# Editing a nanobody against an anti-sigma factor antagonist

The target, an anti-sigma factor antagonist: MTHELTVRSRTGPAGPVIALAGELDHHTAPQVRALLPGLALRPGQQLVVDLARLTLCDSSGITVLIAARNLALAADATVVLTAVPDRVSRIIRTVGLEQVFHTHPTAQAAEAAWTPPSDSAPLLPPGR

The starting nanobody, numbered sequentially along its chain: EVQLVESGGGLVQAGGSLRLSCVASGITLSLNIIAWYRQPPGNERDWVATIFGSDIFYADSVKGRFTVSRDNAKNTLYLQMNSLEPEDTATYYCWDLNHNIWGQGTLVTVSS

Predicted structure:
């Protein structure tokens, strides 16, 4: 069986967006792990991992999501998952990680919810 | 194959401590997502903690009392349980997500 994963990246209003399409498993996870260090992620930004077109995710795939989270934390940024397929949600819940990942229905929803850091405006209202 | 073998269970008084071990063969623990679960008598299995690499996540009911660690040279996962309460009484299992393999379990009984 041929395992395929397409990774597309773009710069969104809140930070980088990585869209994963296809199968995220032991055979394909290394390519995603290899691109993570090259992302230009700055404090206060969010890394969006868009899963709308993900058709398979096993434990190797979950390790990639954890790696993306760790990258974001190291950059004083956040990670969000968008359009998480039901089967991926079930895996996340099974290993007790549902409180670890913030999710949105779409990348647009994640971007709409994001509050920019305030070089132009501080993250408003938590009363810094 | 893949095998997980738990040990270290026993009877302990409330407030006491116990360390469980999970020895793995056929997999490298540091490369997989491994979890501790427990099954209290007459109940379903409950998630306790998950480890992957250096990342460790805990259920709220055990946070601050239980600590997971790993000895990569021995391919062994540990669960250090402190400040044990009678509600911690359960059979404890380790589980490898990737292979969907459970150990046989080790019984922990906490008496008041």
């Amino acid at each position: 069986m041929t395992h395929e994963l397409t990774v597309r990246s773009r710069t969104g209003p809140a930070g980088p967006v990585i869209a994963l399409a296809g199968e995220l498993d032991h055979h394909t996870a290394p390519q995603v792990r290899a691109l993570l260090p090259g992302l230009a992620l700055r404090p206060g930004q969010q890394l969006v991992v868009d899963l709308a077109r993900l058709t398979l995710c096993d434990s190797s795939g979950i390790t990639v999501l954890i790696a993306a989270r760790n990258l974001a934390l190291a950059a004083d940024a956040t990670v969000v998952l968008t359009a998480v397929p039901d089967r991926v949600s079930r895996i996340i819940r099974t290993v007790g990680l549902e409180q670890v990942f913030h999710t949105h229905p779409t990348a647009q929803a994640a971007e709409a919810a994001w509050t920019p850091p305030s070089d132009s405006a501080p993250l408003l209202p938590p009363g810094r | 194959e893949v095998q997980l073998v738990e040990s270290g269970g026993g009877l302990v008084q409330a407030g006491g401590s116990l360390r469980l071990s999970c020895v793995a063969s056929g997999i490298t623990l540091s490369l997989n997502i491994i979890a501790w679960y427990r099954q209290p008598p007459g109940n379903e299995r409950d998630w306790v903690a998950t480890i992957f690499g250096s990342d460790i996540f805990y259920a709220d009911s055990v946070k601050g009392r239980f600590t997971v660690s790993r000895d990569n040279a021995k391919n062994t996962l540990y669960l250090q349980m402190n400040s044990l309460e009678p509600e911690d009484t359960a059979t404890y299992y380790c589980w490898d997500l990737n292979h969907n393999i459970w150990g046989q379990g080790t019984l922990v009984t906490v008496s008041s």

Every structure and binding outcome here comes from prediction, not measurement.

## Trial 1

Q: Compared with the starting design, does the version with T28I, F52Y and G53D have improved predicted binding?

A: Yes, predicted binding improves greatly, and all three edits enter the running best. In CDR2, Y52 keeps an aromatic ring against target T63 and I66, as F52 does, and adds a hydroxyl. Positions 28 in CDR1 and 53 in CDR2 make no lasting target contact before or after. The contacts do not explain the gain, and no single edit can take the credit.

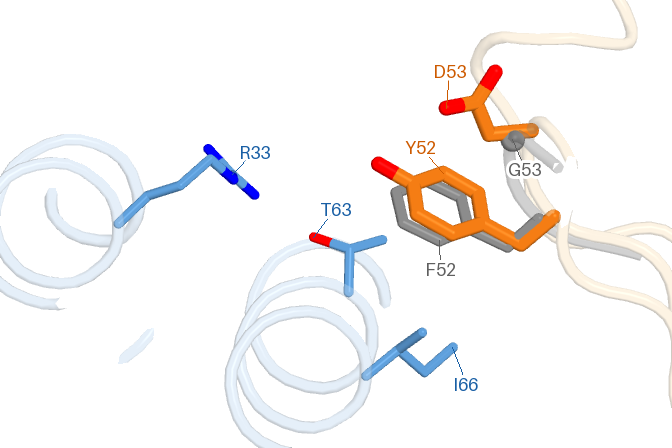
F52Y and G53D near target R33, T63 and I66, with old side chains gray, new ones orange and target residues blue. Dashes in these pictures mark polar contacts in a single prediction; the text counts only contacts that most of the models share.

## Trial 2

Q: Do F57Y, L97F and N98Y leave the binder's predicted affinity intact?

A: No, predicted affinity drops sharply. In the running best, F57 in CDR2 rests against target R69, L97 and V100. In CDR3, the binder's own L97 meets target S59, I91 and V95, while N98 hydrogen-bonds to target S59. The variant cannot be placed reliably, perhaps because the larger side chains crowd these sites.

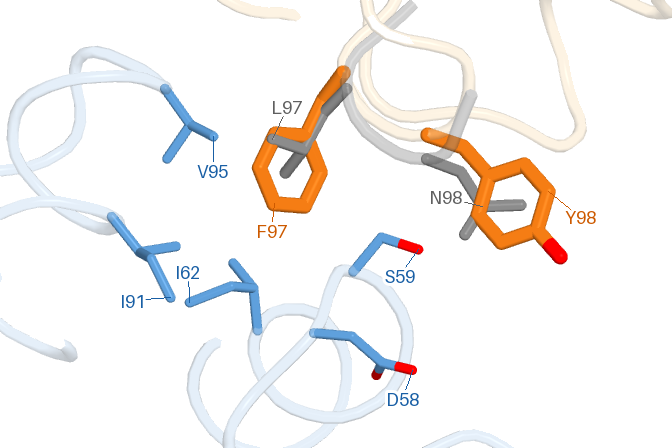
L97F and N98Y with target D58, S59, I62, I91 and V95.

## Trial 3

Q: Could you tell me whether I33G, Y52R and F57S improve the computed affinity?

A: No, computed affinity falls steeply, and no dependable complex emerges. I33 in CDR1 ordinarily nestles against target I62, T63 and V95, and glycine removes that side chain. The other edits replace the aromatic rings facing target I66 and V100 with charged or polar groups. Together they probably give up too much hydrophobic contact.

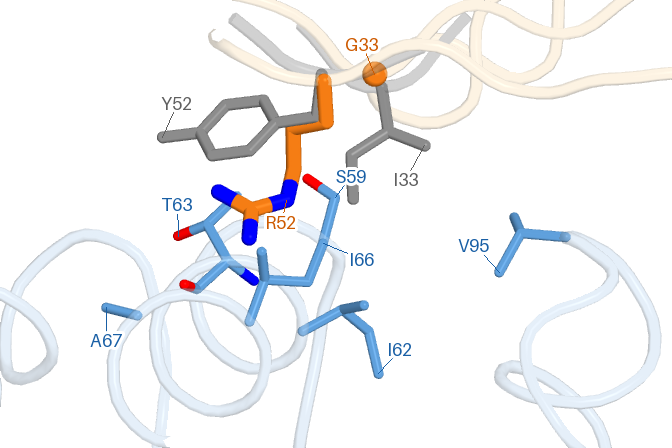
Y52R and I33G overlaid on the earlier design's pose, near target I62, T63, I66 and V95.

## Trial 4

Q: Against the running best, is the version with I28T, D55S and L97F predicted to bind better?

A: No, predicted binding declines. Position 28 still makes no regular contact, S55 in CDR2 keeps the hydrogen bond to target N70, and F97 meets the same partners as leucine. Elsewhere, binder F57 gains contact with target I66, but framework W47 loses both its packing against target V95 and its hydrogen bond to that residue's backbone. That loss may explain the decline, though it cannot be pinned on one edit.

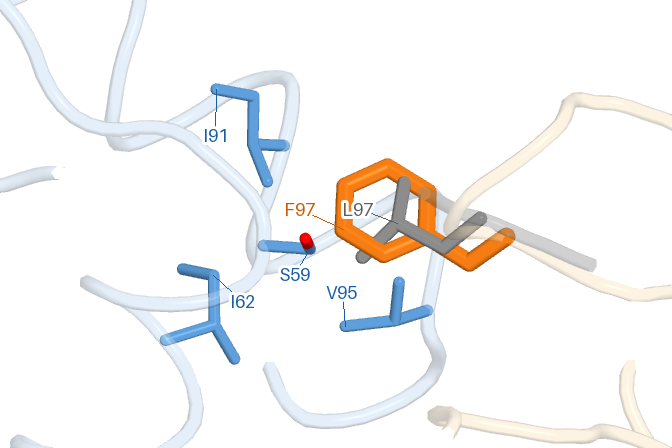
L97F beside target S59, I62, I91 and V95.

## Trial 5

Q: Do L31E, D55N and N98D leave the modelled affinity intact?

A: Yes, modelled affinity is about the same, and the edits are not carried forward. Position 31 in CDR1 has no settled partner either way. N55 keeps the hydrogen bond to target N70 and adds contact with target I66. D98 keeps the hydrogen bond to target S59 but brings a negative charge near target D58. The preserved bonds may be why these similarly shaped replacements are tolerated.

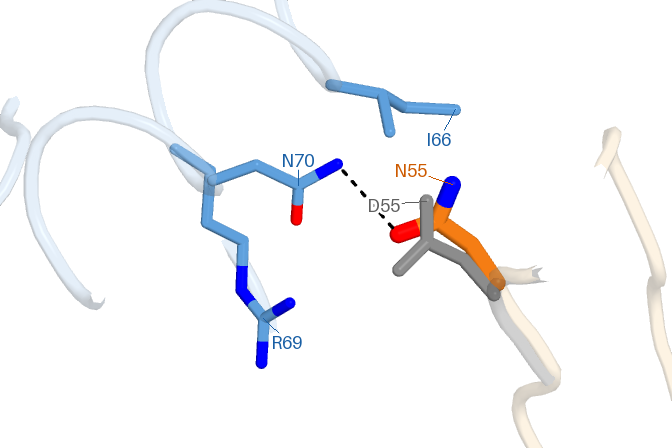
D55N beside target I66, R69 and N70.

## Trial 6

Q: Can you tell whether I33L improves the binder's predicted affinity?

A: No, predicted affinity drops. Leucine still reaches target I62 and V95 but loses target T63, and binder L97 loses contact with target I91. Leucine and isoleucine are equally large and both hydrophobic, so the result suggests that shape matters: isoleucine branches closer to the backbone and appears to fit better.

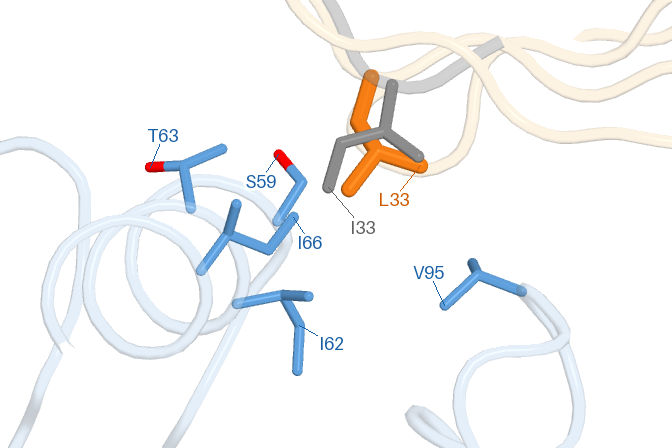
I33L among target S59, I62, T63, I66 and V95.

## Trial 7

Q: Compared with the running best, do Y52N, F57Y and L97I give improved computed binding?

A: No, computed binding is far worse, and the binder's placement becomes uncertain. Y52N removes the ring lying on target T63 and I66. F57Y adds a hydroxyl to the ring beside target L97 and V100, and L97I reshapes the side chain facing target I91 and V95. Any of these could hurt, and this trial does not separate them.

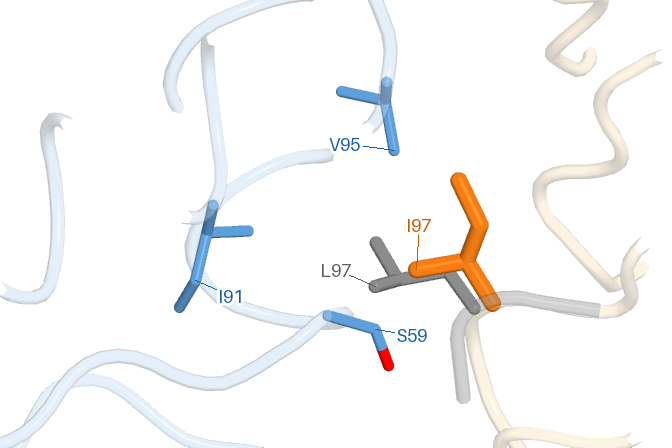
L97I overlaid on the earlier design's pose, with target S59, I91 and V95.

## Trial 8

Q: Does predicted affinity stay intact with I33L, T50V and D55E?

A: No, predicted affinity drops heavily, with no trustworthy bound structure. T50 in CDR2 ordinarily hydrogen-bonds to the backbone of target V95. Valine has a similar shape but no hydroxyl, so it presumably forfeits that bond. D55E lengthens the side chain that bonds to target N70, and I33L is already unfavorable alone, so the blame may be shared.

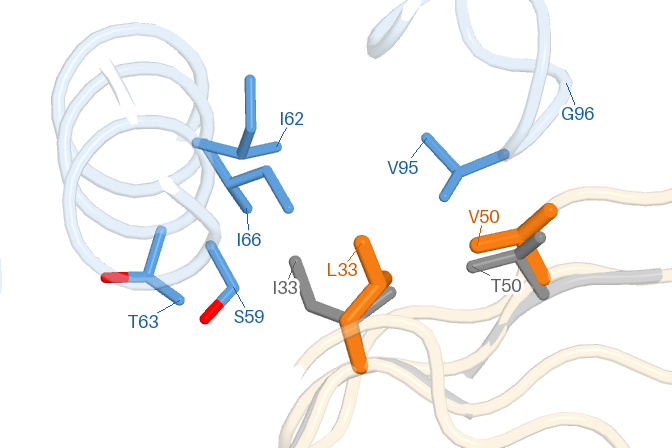
I33L and T50V overlaid on the earlier design's pose, near target I62, T63, V95 and G96.

## Trial 9

Q: Could you tell me whether L97I alone improves the modelled affinity?

A: No, modelled affinity falls a long way. Leucine sits against target S59, I91 and V95, whereas the isoleucine variant finds no convincing position on the target. This site seems to need leucine's branching farther from the backbone, the reverse of the preference at binder position 33. The edit could by itself account for trial 7.

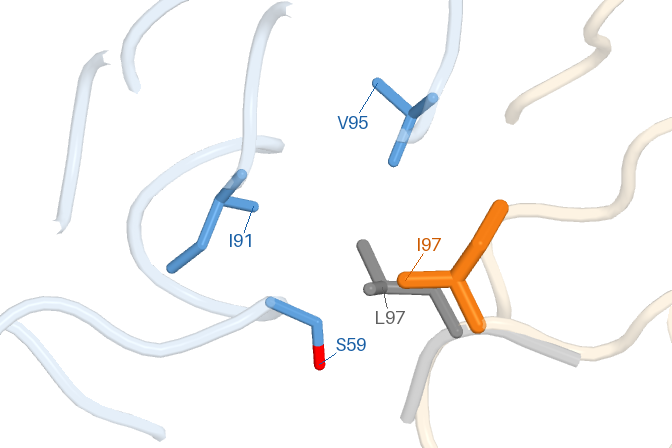
L97I beside target S59, I91 and V95.

## Trial 10

Q: Relative to the running best, does the I33Y version have improved predicted binding?

A: No, predicted binding declines severely. Isoleucine fits against target I62, T63 and V95, a helical surface that may leave too little room for a tyrosine ring. The variant's structure is too uncertain to confirm a clash.

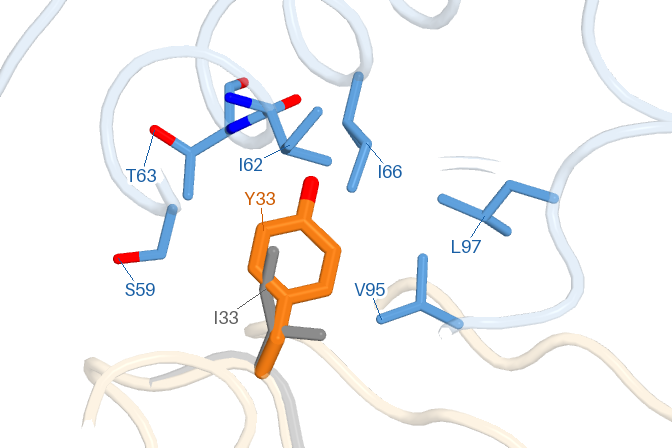
I33Y overlaid on the earlier design's pose, near target I62, T63, I66 and V95.

## Trial 11

Q: Does H99S leave the binder's computed affinity where it is?

A: No, computed affinity actually increases, and H99S joins the running best. Neither histidine nor serine at this CDR3 position touches the target consistently, so the contacts offer no explanation. A smaller residue might help the loop present neighboring L97 and N98, but that is conjecture.

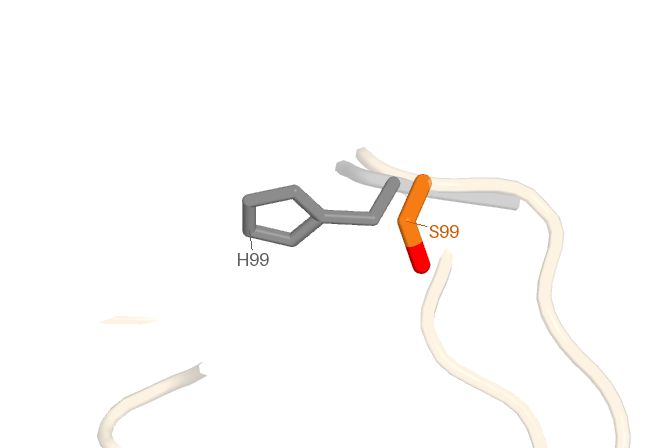
H99S, with no target residue near enough to be drawn.

## Trial 12

Q: Would you say that T50R improves the predicted affinity?

A: No, predicted affinity drops sharply, and the variant has no reliable docking position. Threonine lies against target V95 and hydrogen-bonds to its backbone. Arginine can also donate hydrogen bonds, but its long, charged side chain probably cannot fit so close to this largely nonpolar surface.

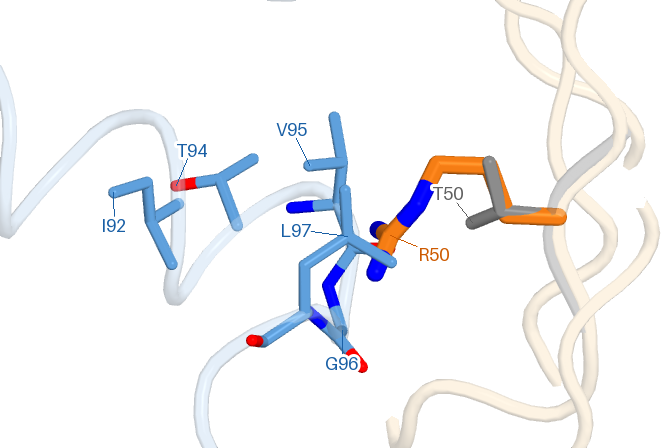
T50R overlaid on the earlier design's pose, near target T94, V95, G96 and L97.

## Trial 13

Q: Against the running best, does the version with D55K, L97I and N98G have improved modelled binding?

A: No, modelled binding is much weaker, and the binder sits differently on the target. Position 55 trades its hydrogen bond to target N70 for a glancing contact with target Q99. Position 97 moves from target S59, I91 and V95 to target T63, I66 and L97. Position 98 loses target S59 and bonds through its backbone to target R33. L97I is very damaging alone, so the other edits' roles remain unclear.

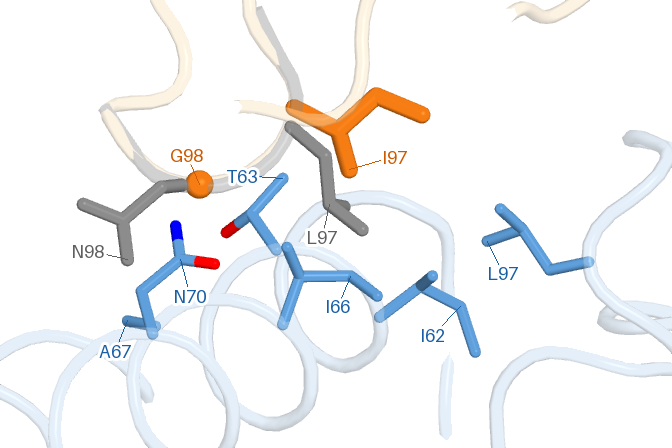
L97I and N98G with the old binder overlaid on the new pose, near target T63, I66, N70 and L97.

## Trial 14

Q: Do I33Y, W95F and N98Q leave the expected affinity intact?

A: No, expected affinity falls steeply, leaving no credible complex. W95 in CDR3 ordinarily covers target T94 and V95, and phenylalanine offers less surface. N98Q lengthens the side chain that bonds to target S59. Because I33Y alone gives a large loss, this trial says little about either companion edit.

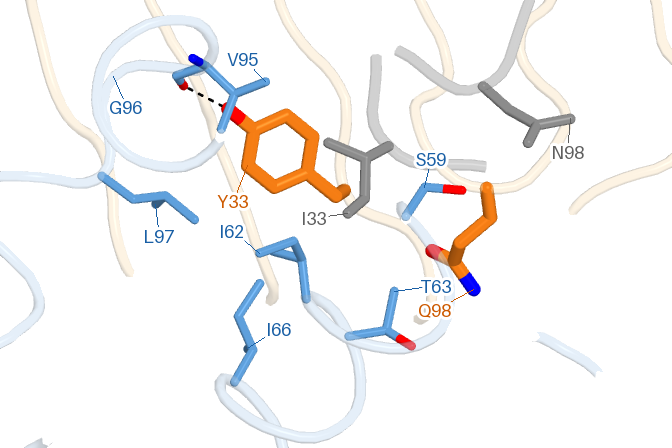
I33Y and N98Q with target S59, I62, T63 and V95.

## Trial 15

Q: Can you tell whether N98V improves the computed affinity?

A: No, computed affinity drops greatly, and the bound arrangement is in doubt. Asparagine both touches and hydrogen-bonds to target S59, a bond that valine's side chain cannot make. Since aspartate keeps it and is tolerated in trial 5, a short polar side chain seems important here.

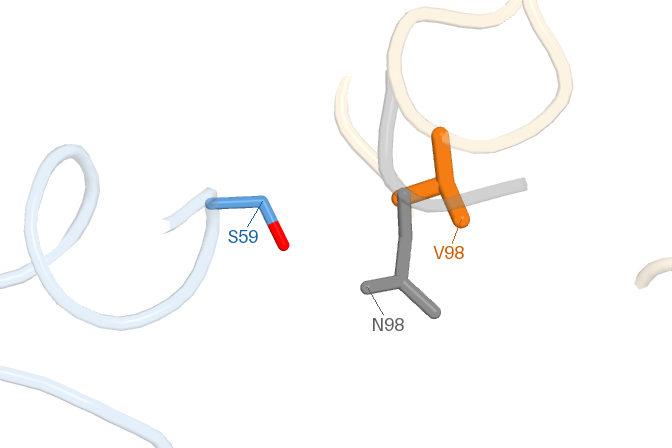
N98V beside target S59.

## Trial 16

Q: Compared with the running best, do I33G, Y52L and D55V improve predicted binding?

A: No, predicted binding is far weaker. G33 only grazes target S59, giving up target I62, T63 and V95. L52 keeps target I66 but exchanges target T63 for S59 and I62, while V55 loses the bond to target N70. Binder Y37 gains packing against target T94, and binder N98 bonds to the backbone of target S59, apparently too little to compensate.

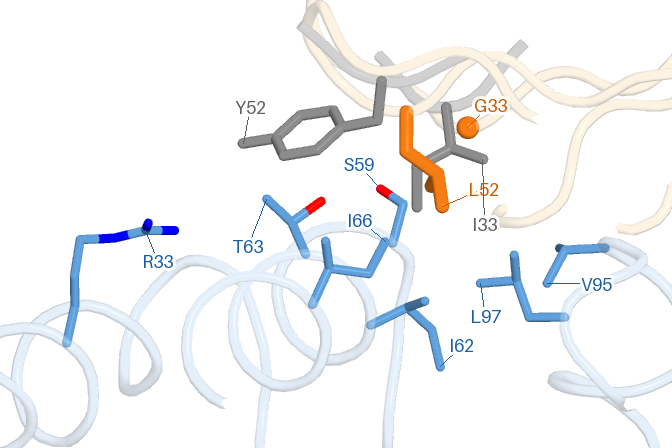
Y52L and I33G with target S59, I62, T63, I66 and V95.

## What this target wants

The best design carries T28I, F52Y, G53D and H99S. It has a confidently modelled interface and is predicted to bind far better than the start.

Its sequence: EVQLVESGGGLVQAGGSLRLSCVASGIILSLNIIAWYRQPPGNERDWVATIYDSDIFYADSVKGRFTVSRDNAKNTLYLQMNSLEPEDTATYYCWDLNSNIWGQGTLVTVSS

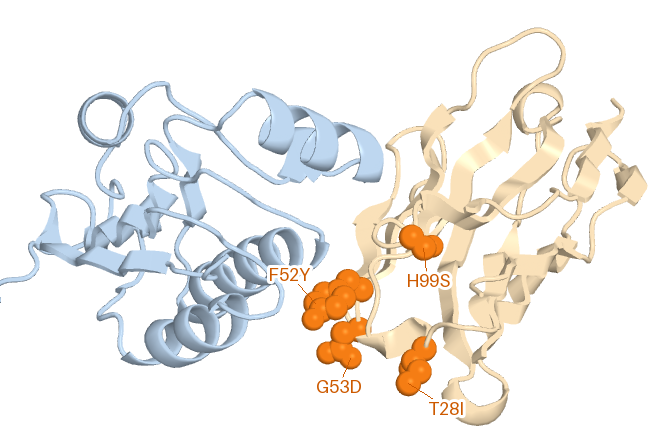
The whole final complex, with the target pale blue, the binder pale orange and side chains that differ from the start as orange spheres.

The predictions favor closely fitted hydrophobic side chains on the target's helices. The binder does best with isoleucine at 33, facing target I62, T63 and V95, and leucine at 97, facing target S59, I91 and V95. Aromatics extend this patch: Y52 on target T63 and I66, F57 on target R69, L97 and V100, and W95 on target T94 and V95. These rings change only alongside other edits, so their individual importance is less certain.

The predictions also favor keeping the hydrogen bonds. Binder Y37 bonds to the backbone of target T94, and binder W47 and T50 to that of target V95. Short polar side chains suit binder positions 55 and 98, opposite target N70 and S59. Serine is preferred to histidine at binder position 99, showing that residues without direct contacts can matter.

The predictions argue against swapping leucine and isoleucine at binder 33 or 97, or placing a bulky ring at 33, a long charged residue at 50 or a nonpolar one at 98.